Q: A cysteine sits on one helix of this binding site, which belongs to a bacterial PIN domain-containing protein. The binder is an antibody Fv.

Target: MKQKIYIETSVISYLVANTSKDLVIAAHQASTVDMWNQIDEFDVFISDMVIQESSRGDKKQSCDRLNKLKNIPALKIDDEAKKLAKALLDGKAIPEKCPEDALHISVAAINGIDVIITWNFKHINNPFTRKMIRTIIESKGIVCPEICSPEELIGENL

Starting design: VH: EVQLVQSGAEVKKPGASVKVSCKASGYTSDILFTHWVRQAPGQGLEWIGGILTLLGKTYYRRKFQGRVTMTADTSTSTVYMELSSLRSEDTAVYYCARRELDEDTGYVYLAYWGQGTLVTVSS VL: DVQVTQSPSSLSASVGDRVTITCRSSQSTNDLGLKSYLSWYLHKPGKAPQLLIYDASTRASGVPDRFSGSGSGTDFTLTISSLQPEDFATYYCLQQSFTSLTFGQGTKVEIK

Predicted complex (target, then binder):
Amino acid sequence: MKQKIYIETSVISYLVANTSKDLVIAAHQASTVDMWNQIDEFDVFISDMVIQESSRGDKKQSCDRLNKLKNIPALKIDDEAKKLAKALLDGKAIPEKCPEDALHISVAAINGIDVIITWNFKHINNPFTRKMIRTIIESKGIVCPEICSPEELIGENL
Amino acid sequence: EVQLVQSGAEVKKPGASVKVSCKASGYTSDILFTHWVRQAPGQGLEWIGGILTLLGKTYYRRKFQGRVTMTADTSTSTVYMELSSLRSEDTAVYYCARRELDEDTGYVYLAYWGQGTLVTVSS
Amino acid sequence: DVQVTQSPSSLSASVGDRVTITCRSSQSTNDLGLKSYLSWYLHKPGKAPQLLIYDASTRASGVPDRFSGSGSGTDFTLTISSLQPEDFATYYCLQQSFTSLTFGQGTKVEIK
Repeated sequence: MKQKIYIETSVISYLVANTSKDLVIAAHQASTVDMWNQIDEFDVFISDMVIQESSRGDKKQSCDRLNKLKNIPALKIDDEAKKLAKALLDGKAIPEKCPEDALHISVAAINGIDVIITWNFKHINNPFTRKMIRTIIESKGIVCPEICSPEELIGENL
Repeated sequence: EVQLVQSGAEVKKPGASVKVSCKASGYTSDILFTHWVRQAPGQGLEWIGGILTLLGKTYYRRKFQGRVTMTADTSTSTVYMELSSLRSEDTAVYYCARRELDEDTGYVYLAYWGQGTLVTVSS
Repeated sequence: DVQVTQSPSSLSASVGDRVTITCRSSQSTNDLGLKSYLSWYLHKPGKAPQLLIYDASTRASGVPDRFSGSGSGTDFTLTISSLQPEDFATYYCLQQSFTSLTFGQGTKVEIK
């Protein structure tokens, strides 16, 4: 049975962005492309938040991002997901100024996603934030998704 | 300038289907989110659904789920709305409208509307 | 689902009158980063709806200064400071999210 993965918006942004002169960013871009080339090994999901965020900004870049989302099922953001997102904000796992980061996590958790894929180290994919996210989600009786980068997802298959 | 031109008036019997077209011309965004809105006689404006044409992704008001299908032909810049199992209460003027994003503010509004298509459902 | 309620459903007014129409939504325009936008439209029989105000308070291009919008969150107001003969029409507020639209039921402004 294929693992269910949720692709957070930063992954799509890295996938379509022009190659960075910053070597760290360019390496992340390359591993994102490598993960995308193996995407059929997974059951892949996004949400309406990912579509909304991908449609903003530079017109050419937004078209490129949206083209990558073709044929990916989008999870509905319902009241249950919003309630859990509020719990993440109230519990200080996610900064109140970034409610959309909480919503990505909550919609994935409510829908039984196995792994959330993101480059957002600052607000999502760091050790202390992941610990707080897990504590809050599991306190609500919900199985918490794993959270990792594209590079981490494909490490076994490199 | 964006212009939306709809297909002509239709007369249908109960139980039939109708397919209304909406063709865009002028300076248009590749990211097209087209909505369909109707007004029955004596009634207000009612949203039916919309289509994000680049993705082919549709969003329908629950009332119309199962009876409406929206499709797009990007080669002709045309969006279609098909409503099946027609009833007399489906008699209305049907409008297409285009979502526009203000690049300076990031706000969304319906700036461009088609001329309307009268659909009459009668025995 | 979002519900949008306009008040009043209709009103009678004379040229030169100040007219106020209110719009209340069951959902805030910024709900956990899921943004929605409140806009106002004018609709006359036989014509397509016309955008007046978007993002609660910004006048659309070509819309006269007598039209103004205000409000935030769930409560919004359209004001016509001095009603003109061409302003007798039905007015709609619209709350538009990325994926759905909800119109108010409309306010018919009639000549007294």

How should I read the comparisons?

A: Every structure and change in binding is computed by a prediction model, and none is measured. H: and L: mark the antibody's heavy and light chains, and unprefixed residues are the target's. Numbering is sequential along each chain. Each design is compared with the parent sequence, the best one so far.

Q: L:L32 rests against K82 and P99. Estimate whether L:L32N improves, impairs or maintains binding.

A: It likely impairs binding severely. No reliable bound arrangement emerges, so there are no new contacts to describe. A polar amide may be a poor substitute for leucine's hydrophobic packing.

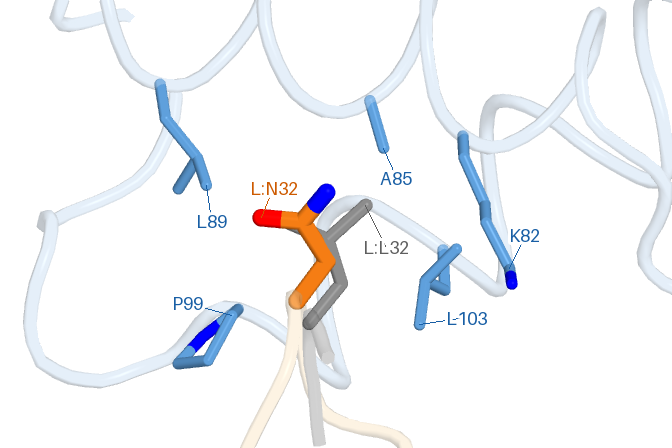
L:L32N, with the old side chain gray, the new one orange, and target residues including K82 and P99 blue. Throughout, dashed lines are the polar contacts of just the one model drawn; a bond that most other predictions lack is treated as absent in the text.

Q: H:L54 lies against L66, N67 and K70. Is H:L54S a stronger binder than the parent sequence, or a weaker one?

A: A weaker one, by prediction. Serine only grazes L66 and K70, and is probably too small and polar to cover this patch. A new hydrogen bond from L:Q27 to K82 does not compensate.

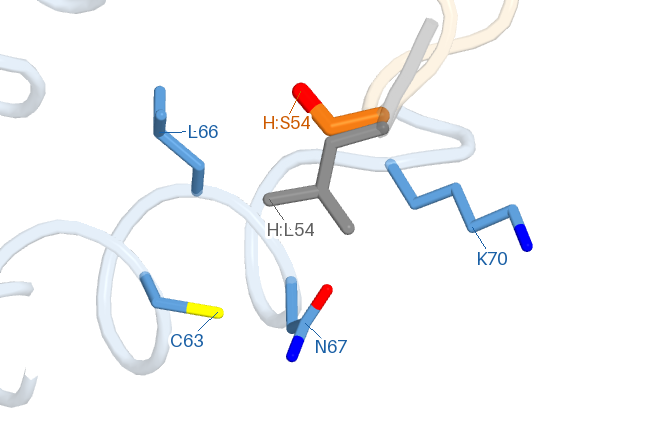
H:L54S beside target C63, L66, N67 and K70.

Q: L:F98 contacts I51 and Q52. Does L:F98Y lose or gain affinity?

A: It is predicted to lose affinity. Tyrosine keeps Q52 but loses I51, suggesting that the hydroxyl fits poorly near that hydrophobic side chain. The drop comes despite new hydrogen bonds elsewhere, to Q52, K82 and the I72 backbone.

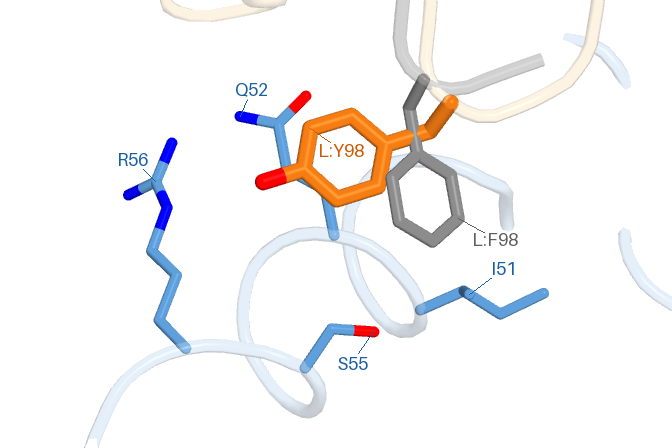
L:F98Y beside target I51, Q52, S55 and R56.

Q: Can I order H:L54I without risking binding, given the leucine's contacts with L66, N67 and K70?

A: Predicted binding improves, so yes, and H:L54I joins the parent sequence. Isoleucine holds L66 and N67 but releases K70. Elsewhere, H:Y59 settles against D48 and L:G33 loses its backbone hydrogen bond to Q52. An equally hydrophobic side chain that branches earlier may fit this helix better.

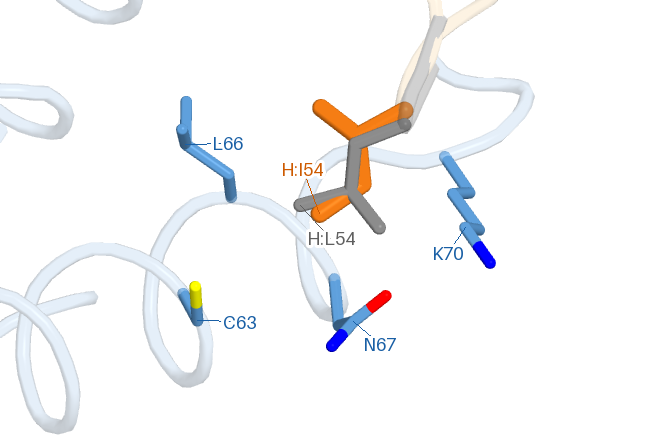
H:L54I beside target C63, L66, N67 and K70.

Q: L:F98L replaces the ring that meets I51 and Q52. Which binds more tightly, this design or the parent sequence?

A: The L:F98L design is expected to, and it becomes the parent. Leucine keeps both contacts and adds D48, perhaps because it fits more easily than a rigid ring. L:L32 also gains A85 and L89, although H:I31 leaves C63 and L66, and L:D31 loses its salt bridge with K82.

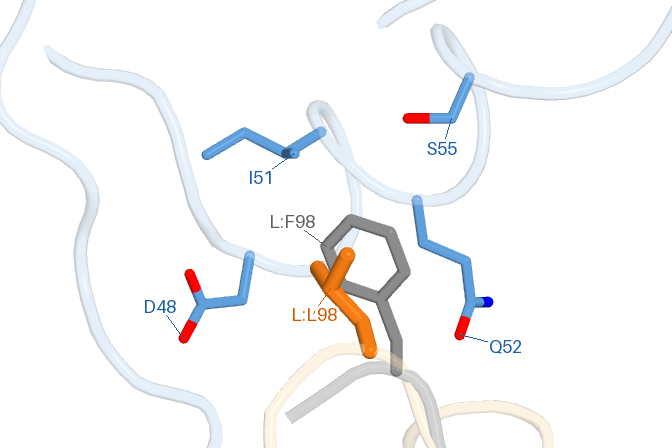
L:F98L beside target D48, I51, Q52 and S55.

Q: H:T53 has no lasting target contact, and H:R99 just brushes S55. Evaluate the effect of H:T53P+H:R99E on affinity.

A: Predicted affinity increases, and both mutations are kept. Neither new residue stays in contact with the target, but H:I31 now meets K59, C63 and L66, while H:E103 loses a hydrogen bond to the K59 backbone. The benefit may be indirect, through loop shape or charge, and cannot be assigned to either mutation alone.

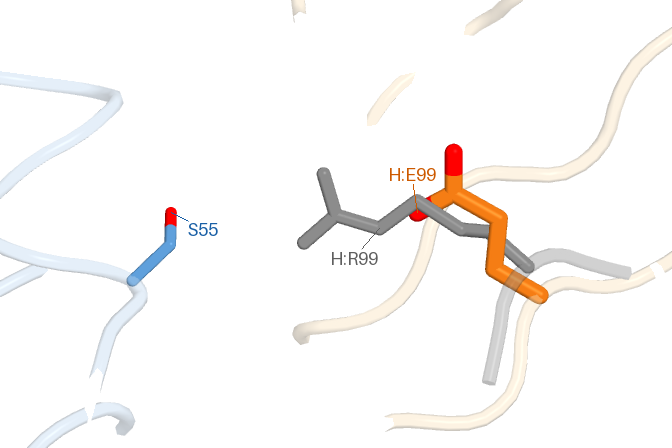
H:R99E with target S55.

Q: H:L52 skims I51 and L66, while H:Y59 leans on D48 and hydrogen-bonds to it. Does H:L52F+H:Y59V improve, impair or maintain binding?

A: It likely impairs binding greatly. Phenylalanine still only skims the same pair, and valine makes no sustained contact. Losing tyrosine's hold on D48 is a plausible cause, though the two effects are not separated.

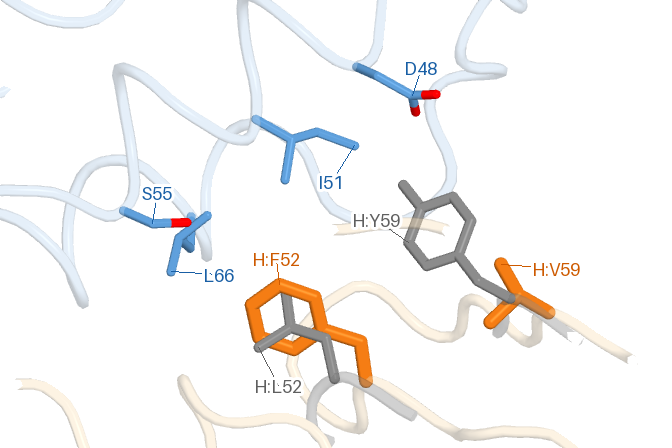
H:L52F+H:Y59V with target D48, I51, S55 and L66.

Q: H:I54 now covers C63, L66 and N67. Does H:I54W make a stronger binder or a weaker one?

A: A weaker one, as modelled. Tryptophan reaches the same residues, but H:L55 loses I51 and H:L101 loses K59. The bulky ring may nudge other parts of the interface apart.

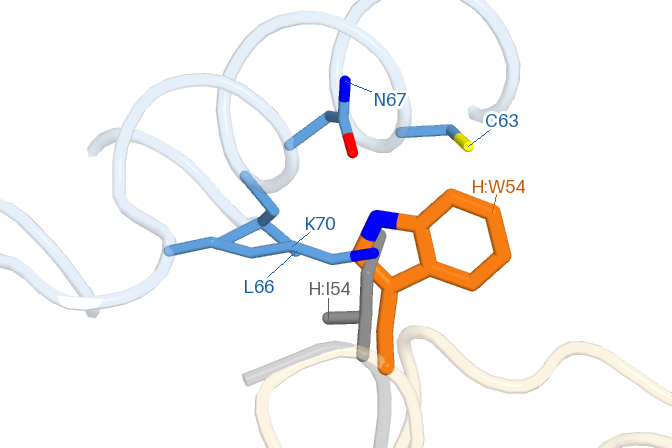
H:I54W beside target C63, L66, N67 and K70.

Q: H:Y59 holds D48, and L:L32 now nestles among K82, A85, K86, L89, P99 and L103. Does H:Y59D+L:L32M lose or gain affinity?

A: It loses predicted affinity. Aspartate trades D48 for a salt bridge with K76, and methionine retains only A85 and K86. Salt bridges also form from H:K57 to D48 and from L:D31 to K82, but apparently cannot replace the lost packing. Either mutation could be responsible.

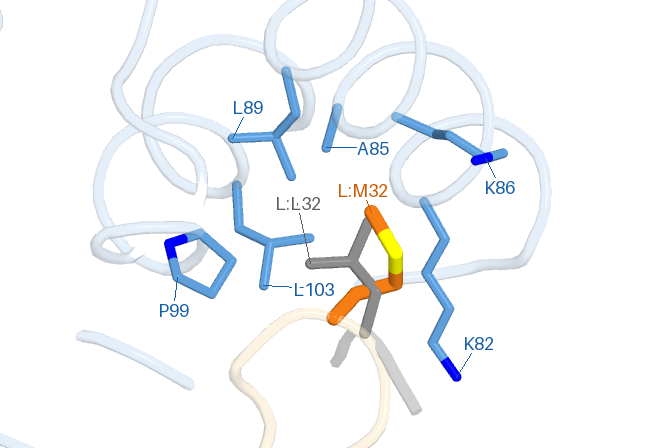
L:L32M among target K82, A85, K86, L89, P99 and L103.

Q: H:E103 lies against K59, close to the like charge of D58. Can I order H:E103D without losing binding?

A: Yes, binding is expected to hold steady, though the parent sequence stays unchanged. The shorter aspartate makes only slight contact with K59. Reduced packing and reduced repulsion may cancel out.

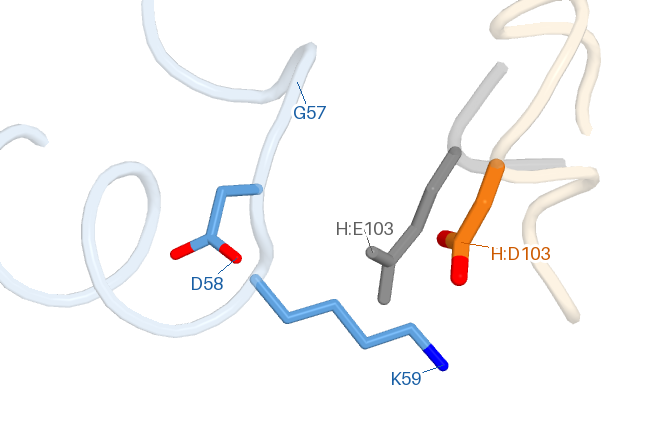
H:E103D beside target G57, D58 and K59.

Q: L:K35 makes a backbone hydrogen bond to Q52 and sits near the similarly charged R56. Which binds more tightly, L:K35H or the parent sequence?

A: The parent sequence does, in the predictions. Histidine keeps the backbone bond and adds a hydrogen bond to R56, which looks favorable locally. However, L:L32 loses A85, and L:L34 loses D48 and Q52, so disturbed packing along the loop may outweigh that gain.

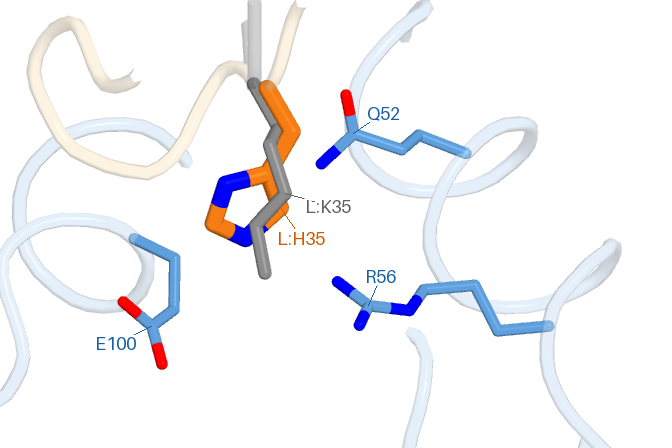
L:K35H with target Q52, R56 and E100.

Q: Evaluate the effect on affinity of H:I54Y, which replaces the isoleucine against C63, L66 and N67.

A: Computed affinity decreases sharply. Tyrosine touches L66, N67 and K70 but not C63, and neighboring H:L55 loses I51 and L69. As with tryptophan, an aromatic ring here seems to unseat the adjacent leucine.

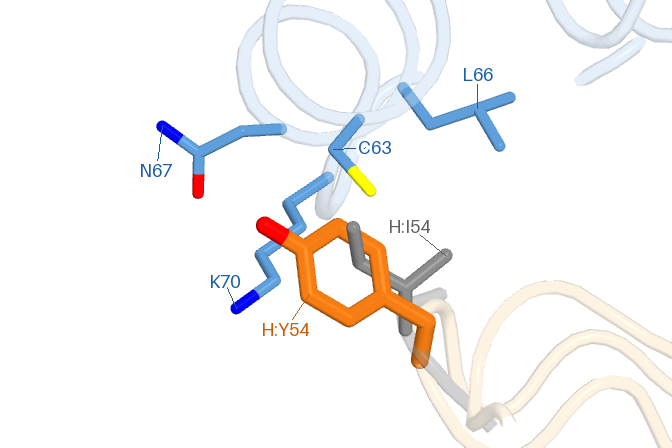
H:I54Y beside target C63, L66, N67 and K70.

Q: H:E100 forms a salt bridge with K59, and L:G33 lightly touches M49, I77, K82 and L103. Estimate whether H:E100Y+L:G33L improves, impairs or maintains binding.

A: It likely impairs binding by a wide margin. Tyrosine gives up the salt bridge and finds no stable partner. The new leucine meets K82, A85, K86 and L89, while L:L32 loses K82 and A85, suggesting competition for one surface. Both mutations may contribute.

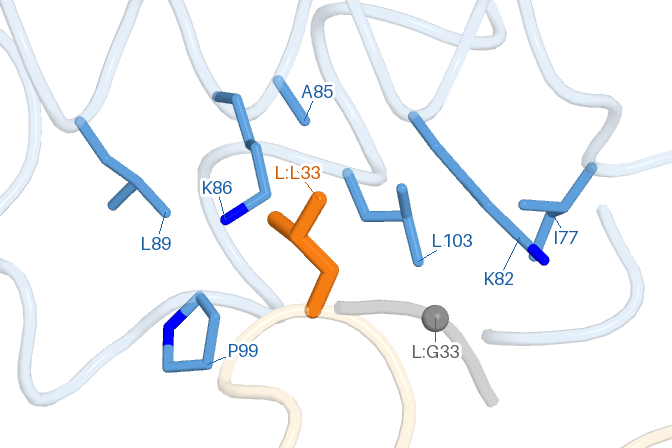
L:G33L among target residues including K82, A85, K86 and L89.

Q: H:I31 contacts K59, C63 and L66, and L:T99 rests on D48. Is H:I31F+L:T99N a stronger binder or a weaker one?

A: Neither; it is predicted to bind about equally and is not carried forward. Phenylalanine keeps K59 and C63, asparagine scarcely reaches D48, and H:L52 picks up L66. Small gains and losses may balance.

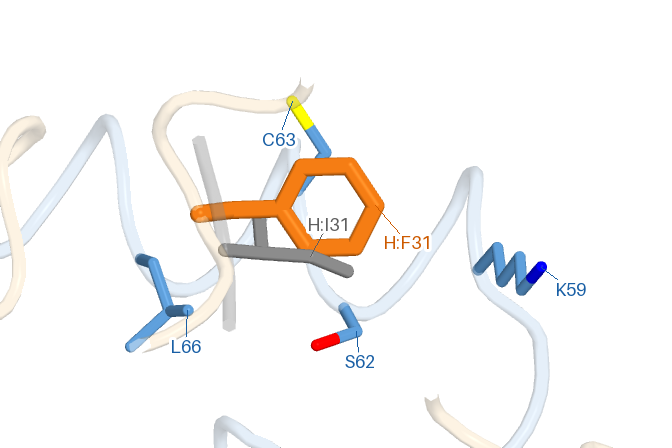
H:I31F beside target K59, S62, C63 and L66.

Q: H:E100D shortens the side chain paired with K59. Does it lose or gain affinity?

A: Neither gain nor loss is predicted, and the parent sequence stands. Aspartate preserves the salt bridge, suggesting that charge matters more than length here.

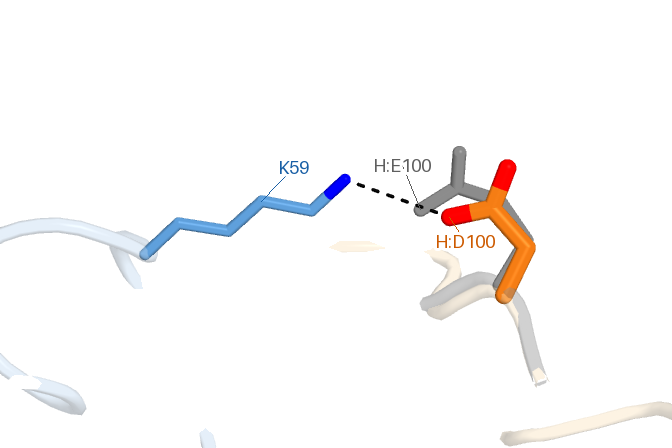
H:E100D with target K59.

Q: Which design is best overall?

A: The one carrying H:T53P+H:L54I+H:R99E+L:F98L. It is predicted to bind far better than the start, and its interface is modelled with confidence.

Its sequence: VH: EVQLVQSGAEVKKPGASVKVSCKASGYTSDILFTHWVRQAPGQGLEWIGGILPILGKTYYRRKFQGRVTMTADTSTSTVYMELSSLRSEDTAVYYCAREELDEDTGYVYLAYWGQGTLVTVSS VL: DVQVTQSPSSLSASVGDRVTITCRSSQSTNDLGLKSYLSWYLHKPGKAPQLLIYDASTRASGVPDRFSGSGSGTDFTLTISSLQPEDFATYYCLQQSLTSLTFGQGTKVEIK

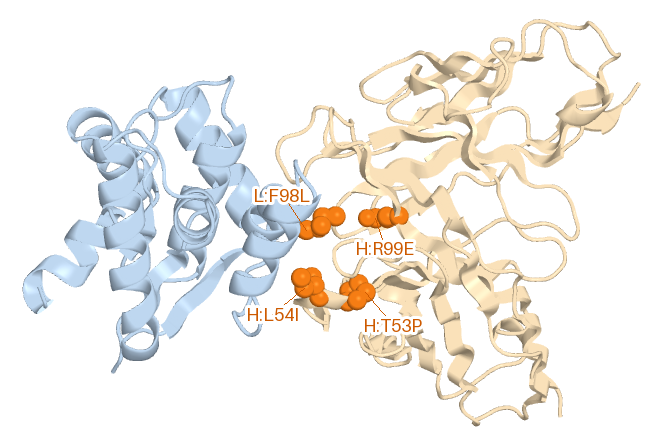
The whole final complex, with the target pale blue, the binder pale orange, and side chains that differ from the start as orange spheres.

Q: What does this target want from a binder?

A: The predictions favor medium-sized aliphatic side chains on its hydrophobic patches. H:I31, H:I54 and H:L55 cover the surface around C63 and L66. L:L34 and L:L98 cover the stretch from D48 to Q52, and L:L32 sits among A85, L89, P99 and L103. Around these, the favored designs keep H:Y59 bonded to D48, the L:K35 backbone bonded to Q52, and an acid of either length at H:100 facing K59. H:P53 and H:E99 are favored as a pair, without lasting contacts of their own.

The predictions disfavor serine or large aromatics at H:54, asparagine at L:32, tyrosine at L:98 and histidine at L:35. Replacing H:Y59 or enlarging L:G33 also looks risky, though that evidence comes only from paired mutations. Extra hydrogen bonds and salt bridges tend not to improve predicted binding when they come at the expense of hydrophobic packing.